Position by position: a minibinder against the MalK-like OB fold domain-containing protein from Clostridia

Our target is the MalK-like OB fold domain-containing protein from Clostridia, and the binder is a minibinder of 77 residues.
Target sequence: MAGFIGSPQMNFFDGELEKKDGKYQLKVGEATVVLGGKAQELLAGKGVGERKVTVGIRPEHIAFAAAPGTDTVSSKVDVSEMMGSEVYLHVNAVGRDVVLRIPTTDLPAEHRAGIPYGTEINFAFRPELIHLFDPETEKNLMY
Starting binder sequence: QKYKNFSEGEVQRMWNLFKKYFPMYAPQFKNKEDFIEMFERRFGKYVEEFKRYLRMSREEFERKFREFWGGFFRHHQ

Folding the sequences together gives this model.
């Protein structure tokens, strides 16, 4: 029970790092995310090849997506915590429990007082805020 | 049986308590079926513990129920 209080500091996903047309991109679930410019520079500088990765992203760095796209993950809402200016969304996505912390105003008006259990929503990763780790050693692949 | 881990009476009791003590969250669940489905999927490791709680007195179960869900929702003071 003691560890139940509070949202996680970071969500973790299994992912695949790929190179396409000279750019690094990340596959997580059904999403394909072209990484931000800083990550492109750091990975290229270290000569990182295509590989399996652990993807980390903080709850506040995941964005609500109004519609599905190539860079979105679909999810089902378990429960939402309405905290005034922010909402903590506890969702099931890619077989995992995931937490999003988003501004209340990012939600459609009909959802700002809570999202019903089982509602499907989409989210996207802010590409400049993704962390990549070696799945075995847990070392950061960009730094 | 109608529910995977609990009797219908037990599910109804838990749902009634959830509505009573967490009314700001309860509307997110259409009915007791949605509530218990969420509990079993997300909090499945606590199912056996709640079965034990359900054998306690009504007052003790209610207190344990409130402690569990109160901890999850992190009520502000």
């Amino acid at each position: 029970m003691a560890g139940f209080i509070g949202s996680p500091q970071m969500n973790f996903f299994d992912g695949e790092l790929e190179k396409k047309d000279g750019k690094y991109q990340l596959k997580v679930g059904e999403a394909t995310v072209v990484l931000g410019g800083k990550a492109q520079e750091l990975l290229a500088g270290k000569g990182v090849g295509e590989r399996k990765v652990t993807v980390g992203i903080r709850p506040e760095h995941i964005a609500f997506a109004a519609a599905p796209g190539t860079d979105t993950v679909s999810s089902k809402v378990d429960v939402s915590e309405m905290m005034g200016s922010e909402v903590y969304l506890h969702v099931n996505a890619v077989g995992r429990d995931v937490v999003l912390r988003i501004p209340t105003t990012d939600l459609p008006a009909e959802h700002r007082a809570g999202i019903p259990y089982g509602t499907e929503i989409n989210f996207a990763f802010r590409p400049e805020l993704i962390h990549l780790f070696d799945p075995e050693t847990e070392k950061n692949l960009m730094y | 049986q109608k529910y995977k881990n609990f009797s219908e009476g037990e599910v109804q009791r838990m749902w009634n308590l959830f509505k009573k003590y967490f009314p700001m969250y309860a509307p997110q669940f259409k009915n007791k079926e949605d509530f218990i489905e969420m509990f079993e999927r997300r909090f499945g490791k606590y199912v056996e513990e709640f079965k034990r709680y359900l054998r306690m007195s009504r007052e003790e179960f209610e207190r344990k129920f409130r402690e569990f869900w109160g901890g999850f929702f992190r009520h502000h003071q």
Everything I describe, the structures as well as the outcomes, was computed; none of it was measured in an assay.

The first step made three replacements together: D to I at position 34 and M to H at position 38, both in helix 2, and F to Y at position 73, in a loop near the C-terminus. The parent had no reliably predicted placement on the target, so I can't say what the old residues touched. The variant ranked worse, and the parent stayed as it was. Its own placement was just as uncertain, so the contacts can't tell us why.

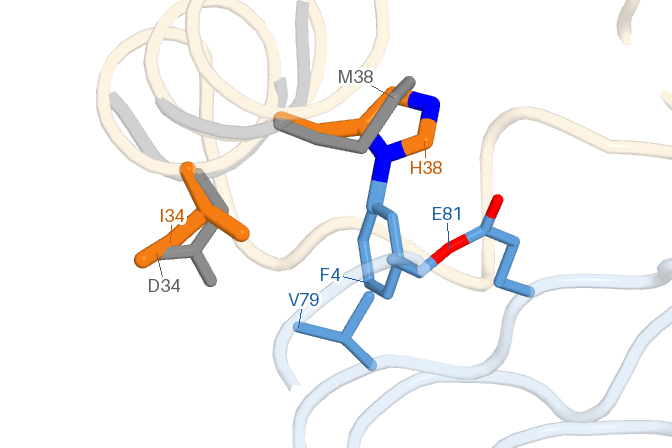
Close-up of D to I at position 34 and M to H at position 38, with the old side chains in gray, the new ones in orange, and the target's F4, V79 and E81 in blue. Throughout, dashed lines are the polar contacts of just the one model drawn; the description keeps to bonds found in a majority of the models.

The second step, on the same parent, combined Y to T at position 25, in a loop, D to L at position 34, in helix 2, and F to I at position 72, in helix 4. Two aromatic rings and one negative charge went out. Again the old contacts were unknown. The calculation disfavored the trio, and the parent was kept. With no dependable placement before or after, none of the three can be singled out.

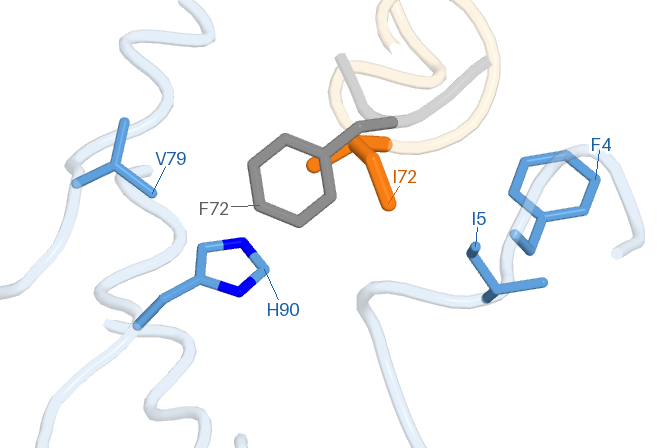
Close-up of F to I at position 72, with the target's F4, I5, V79 and H90.

The third step was a single replacement, F to Y at position 68 in helix 4, which keeps the ring and adds a hydroxyl group. What F68 touched could not be read from the parent's model. Predicted binding was weaker, and the parent stood. The hydroxyl's need for a polar partner may have counted against it, but the model is too unsure to show that.

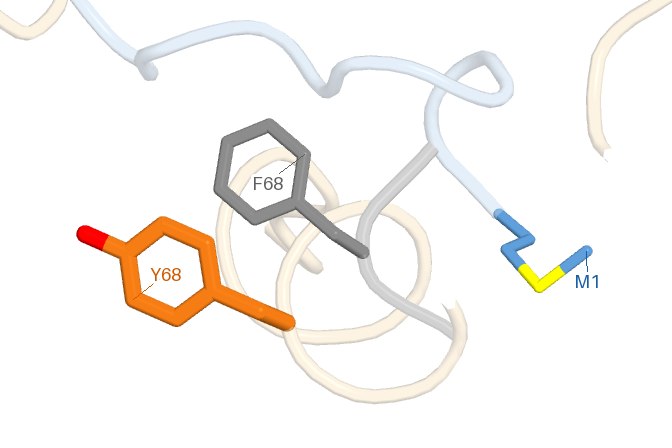
Close-up of F to Y at position 68, with the target's M1.

Next came D to S at position 34 and E to M at position 37, both in helix 2, together with R to I at position 74, in the loop after helix 4. All three old side chains were charged, and their contacts were unresolved. This variant was less likely to bind, by the model, and was not carried forward. The structures offered no explanation.

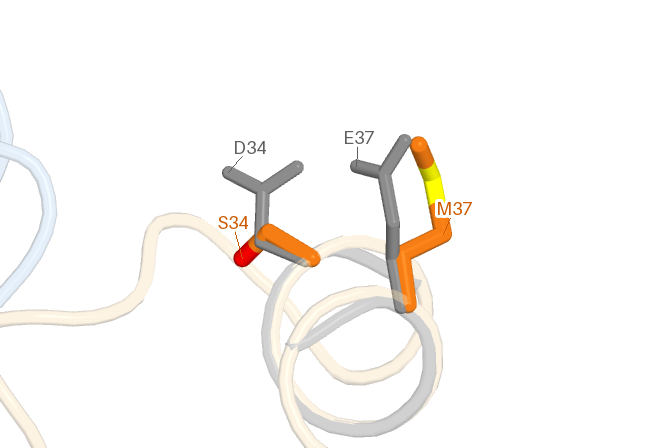
Close-up of D to S at position 34 and E to M at position 37, with no target residue close enough to be drawn.

The fifth step joined E to Y at position 37 and R to K at position 41, in helix 2, with Y to V at position 46, in helix 3. The R to K replacement kept a positive charge; the other two changed the character of the side chain. The parent's contacts were still undefined. The set was predicted to be damaging, and the parent remained. Which member did the harm can't be told.

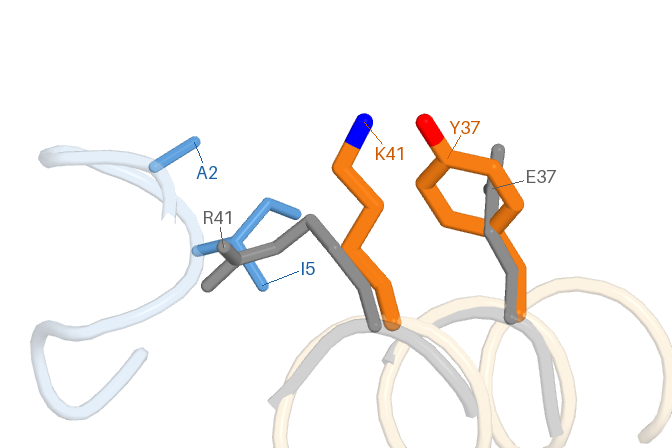
Close-up of E to Y at position 37 and R to K at position 41, with the target's A2 and I5.

Then a single replacement, E to P at position 48 in helix 3. Nothing dependable was known of E48's surroundings. This one ranked better and became the new parent. P48 had no lasting contact with the target, so the gain is not explained at the interface; an effect on the binder's own backbone is possible, since proline restricts it.

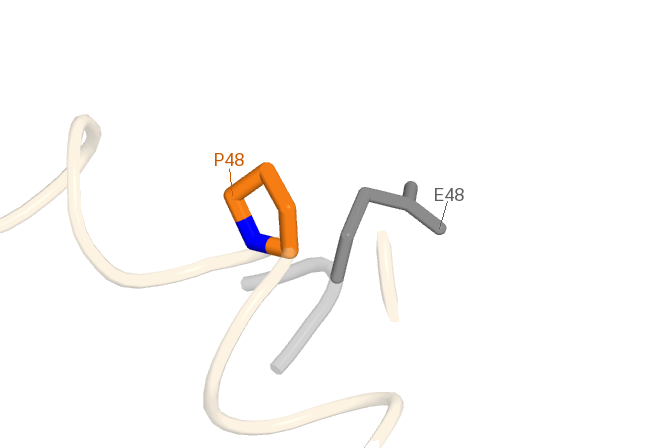
Close-up of E to P at position 48, with no target residue close enough to be drawn.

On that parent, R to I at position 74 was tried alone. R74, in the loop after helix 4, had no lasting contact with the target. The replacement was strongly favored by the calculation, a large improvement, and was carried forward. I74 now lay against the target's S7, E81, Y88 and H90, and its backbone hydrogen-bonded to E81. Elsewhere, the binder's Y25 reached the target's V79 and E81, and Y46 met F4, while R42 gave up its packing on D78 and H90. Probably an uncharged, greasy side chain suits the surface around Y88 better than arginine does. The same replacement had been part of a losing trio on the starting design, so its company or its background matters.

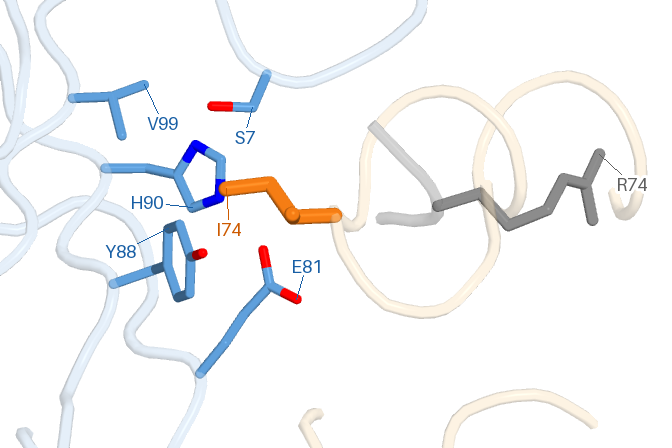
Close-up of R to I at position 74, the old binder laid onto the new pose, with the target's S7, E81, Y88, H90 and V99.

The eighth step put three replacements together: Y to E at position 25, in a loop, M to F at position 38, in helix 2, and W to F at position 69, in helix 4. Y25 packed against the target's V79 and E81 and hydrogen-bonded to E81; M38 packed on D78 and Y117; W69 made no steady contact. The variant ranked better and became the parent. F38 kept its place against D78 and Y117 and added a backbone hydrogen bond to Y117. E25 still touched V79, but now sat near E81, negative beside negative. Around them, the binder's Q28 gained contact with G114, F29 with V79, and R41 formed a salt bridge with D97; R42 lost its salt bridge to D78, and Y46 and F68 both left F4. An aromatic ring facing Y117 may have helped, whereas E25 looks more like a cost, but nothing here separates the three.

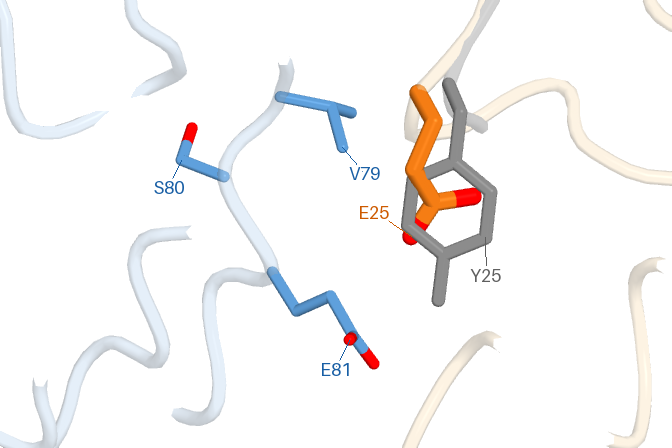
Close-up of Y to E at position 25, with the target's V79, S80 and E81.

The ninth step changed E to F at position 67 in helix 4, a residue without steady contact with the target. Predicted binding was weaker, and the parent held. F67 made no steady contact either, so the interface doesn't account for the loss.

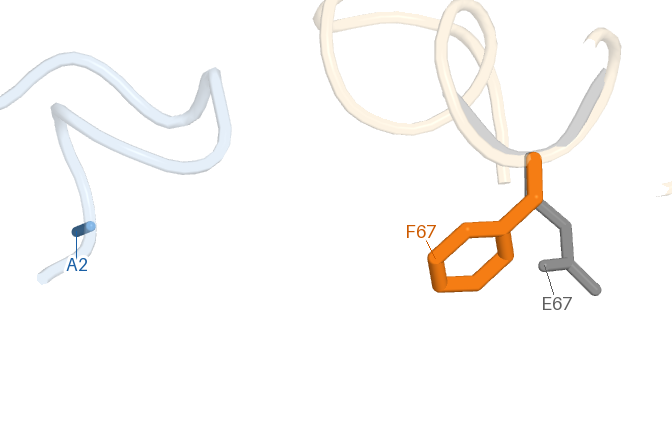
Close-up of E to F at position 67, with the target's A2.

Next, F to R at position 29, in the loop before helix 2. F29 packed against the target's V79 and Y117. The replacement ranked far worse and was dropped, and the model no longer gave a trustworthy placement. A likely reason is polarity: a charged arginine is a poor substitute for a greasy ring beside V79.

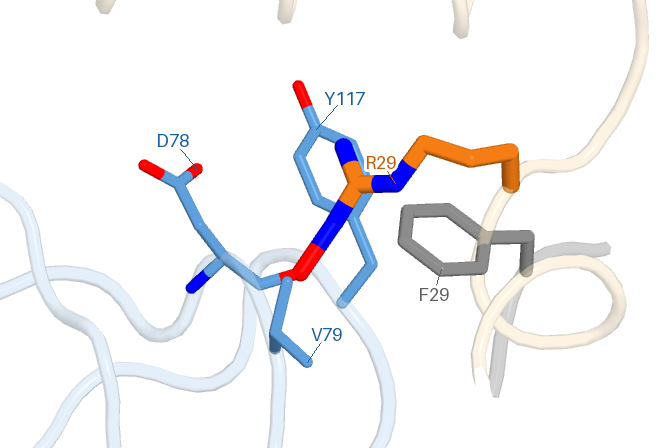
Close-up of F to R at position 29, with the target's D78, V79 and Y117.

The step after that was G to R at position 71, near the end of helix 4. G71 itself had no steady contact with the target, though its neighbors F72, I74 and H75 did. The calculation judged the change severely damaging, so the parent stayed, and the predicted placement became unreliable. Size is the simplest suspect: glycine has no side chain, and arginine has a long one.

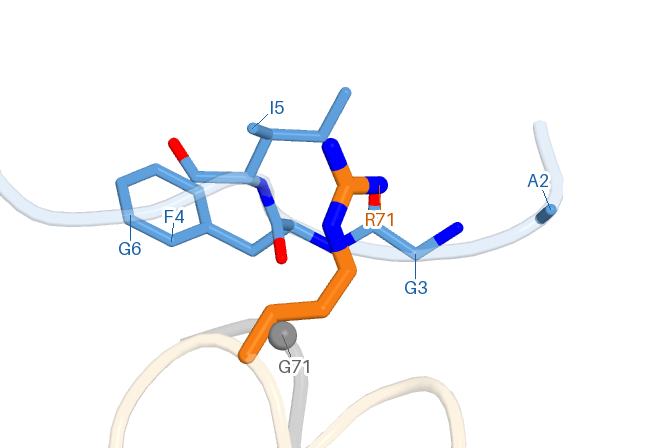
Close-up of G to R at position 71, the variant laid onto the earlier design's pose, with the target's A2, G3, F4, I5 and G6.

The twelfth step combined F to P at position 68, in helix 4, with I to Q at position 74 and H to L at position 75, in the following loop. F68 touched nothing steadily. I74 packed on the target's Y88 and H90, with a backbone hydrogen bond to E81. H75 hydrogen-bonded to E81 through both backbone and side chain, and packed on E81 and M83. The trio ranked far worse and was left behind. The binder shifted on the target: Q74 now bonded to the backbone of G3 and lay on F4, and L75 and P68 had no steady contact. The binder's F18 and F22 moved onto F4 and M24 onto M82, while R41 lost N92 and its salt bridge to D97, and F72 lost V79. Leucine's side chain can't hydrogen-bond to E81 as histidine's did, which may be part of the story, but the three effects can't be divided.

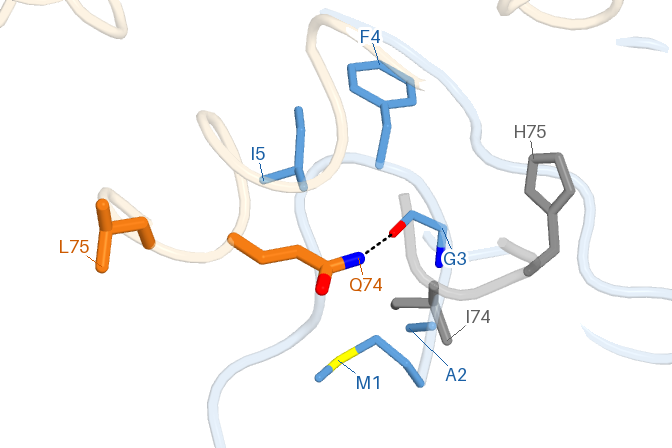
Close-up of I to Q at position 74 and H to L at position 75, the old binder laid onto the new pose, with the target's M1, A2, G3, F4 and I5.

Next came E to Q at position 37, in helix 2, with G to P at position 44 and K to E at position 45, in helix 3. E37 hydrogen-bonded to the target's Y117 and packed on it; the other two had no steady contact. This combination was far less likely to bind, by the model, and the parent was kept. Q37 had only a marginal touch on Y117, and P44 and E45 had none. The weakened contact fits the result, but can't be pinned on glutamine itself.

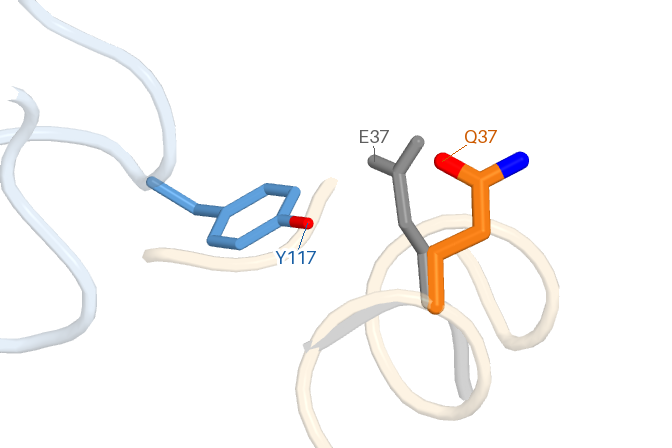
Close-up of E to Q at position 37, in the combination with K to E at position 45, with the target's Y117.

F to I at position 72 now returned, this time alone. F72, in helix 4, packed against the target's V79 and H90. Predicted binding was much weaker, and the parent stood. I72 lay on I5 instead, and a new hydrogen bond from the binder's R42 to H90 did not make up for it. Isoleucine is smaller and has no aromatic ring, which probably suits V79 and H90 less well.

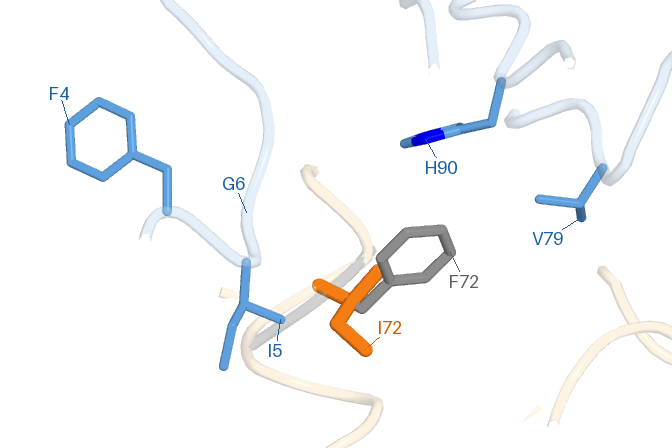
Close-up of F to I at position 72, tried alone, with the target's F4, I5, G6, V79 and H90.

The fifteenth step again took E to Q at position 37 and G to P at position 44, now with R to E at position 58, in helix 4. E37 held Y117 as before, and G44 and R58 had no steady contact with the target. The set was predicted to be advantageous and became the parent. Q37 kept both the hydrogen bond and the packing on Y117, as a neutral but polar side chain can. Against the earlier combination on the same parent, the only difference is R58E in place of K45E, so K45E is the likelier source of that loss. The gain itself isn't explained by contacts.

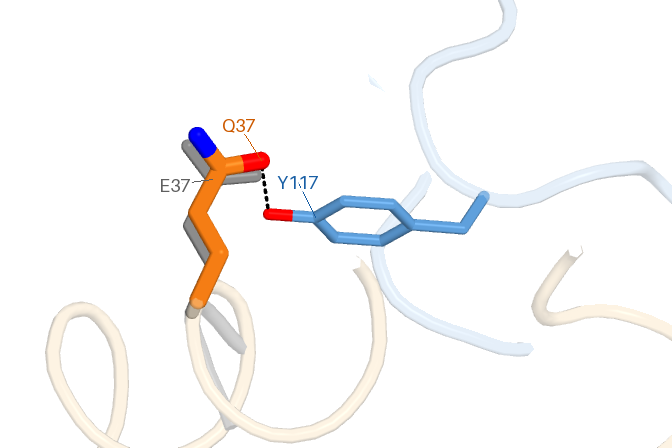
Close-up of E to Q at position 37, in the combination with R to E at position 58, with the target's Y117.

The sixteenth step combined Q to R at position 28, in a loop, R to K at position 42, in helix 2, and F to M at position 72, in helix 4. Q28 hydrogen-bonded to the target's S80, packed on S80, G114 and I115, and paired backbone to backbone with Y117. R42 made a salt bridge with D97, and F72 packed on V79 and H90. The variant ranked far worse, and the parent survived. No reliable placement remained. Losing the ring at 72 is a plausible contributor, but the other two can't be cleared.

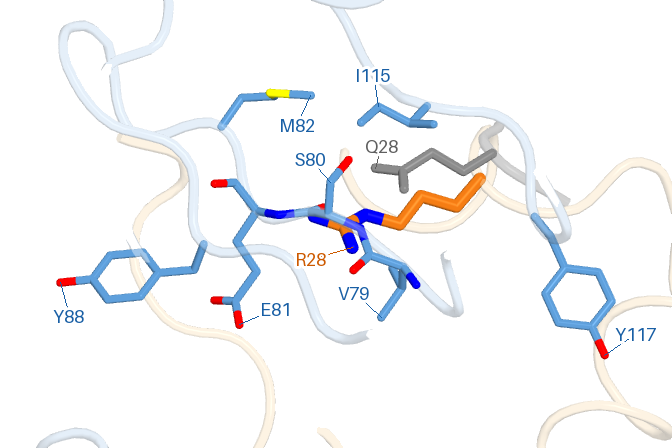
Close-up of Q to R at position 28, the variant laid onto the earlier design's pose, with the target's V79, S80, E81, M82, Y88, I115 and Y117.

That leaves the design from the fifteenth step as the overall best. It ranked far better than the start, with a confidently predicted interface.
Best binder sequence: QKYKNFSEGEVQRMWNLFKKYFPMEAPQFKNKEDFIQFFERRFPKYVPEFKRYLRMSEEEFERKFREFFGGFFIHHQ

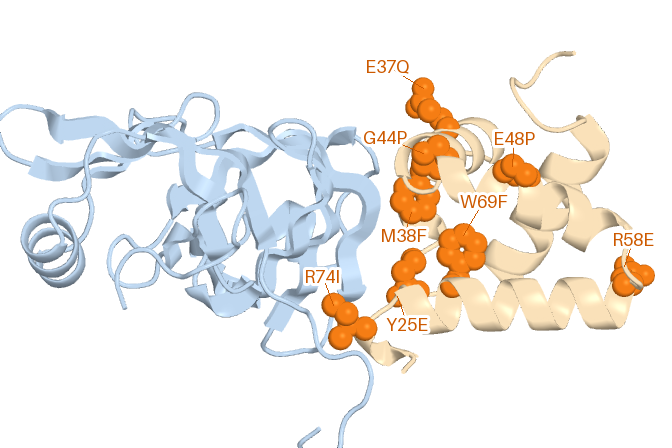
The whole final complex, with the target in pale blue, the binder in pale orange, and the side chains that differ from the start as orange spheres.

So what does this target want, as far as the predictions go? They favor greasy side chains on the binder at 29, 72 and 74, facing the target's V79, Y88, H90 and Y117. The rings at 29 and 72 have the clearest support, since F29R and F72I each failed badly alone. Isoleucine at 74 was a large gain alone, though not in its first combination.

Around that patch, polar partners matter. H75 bonds to the target's E81, Q28 to S80, and Q37 to Y117. Arginines at 41 and 42 suit the acidic D78 and D97. These positions were changed only in combinations, so their support is softer, as it is for phenylalanine at 38 against Y117.

What to avoid, by the same predictions, is arginine at 29 or 71, and a smaller, non-aromatic side chain at 72. Phenylalanine at 67 and tyrosine at 68 were also disfavored alone, for reasons the contacts don't show. And E25, close to the target's E81, remains a spot where a neutral or positive side chain would be worth testing.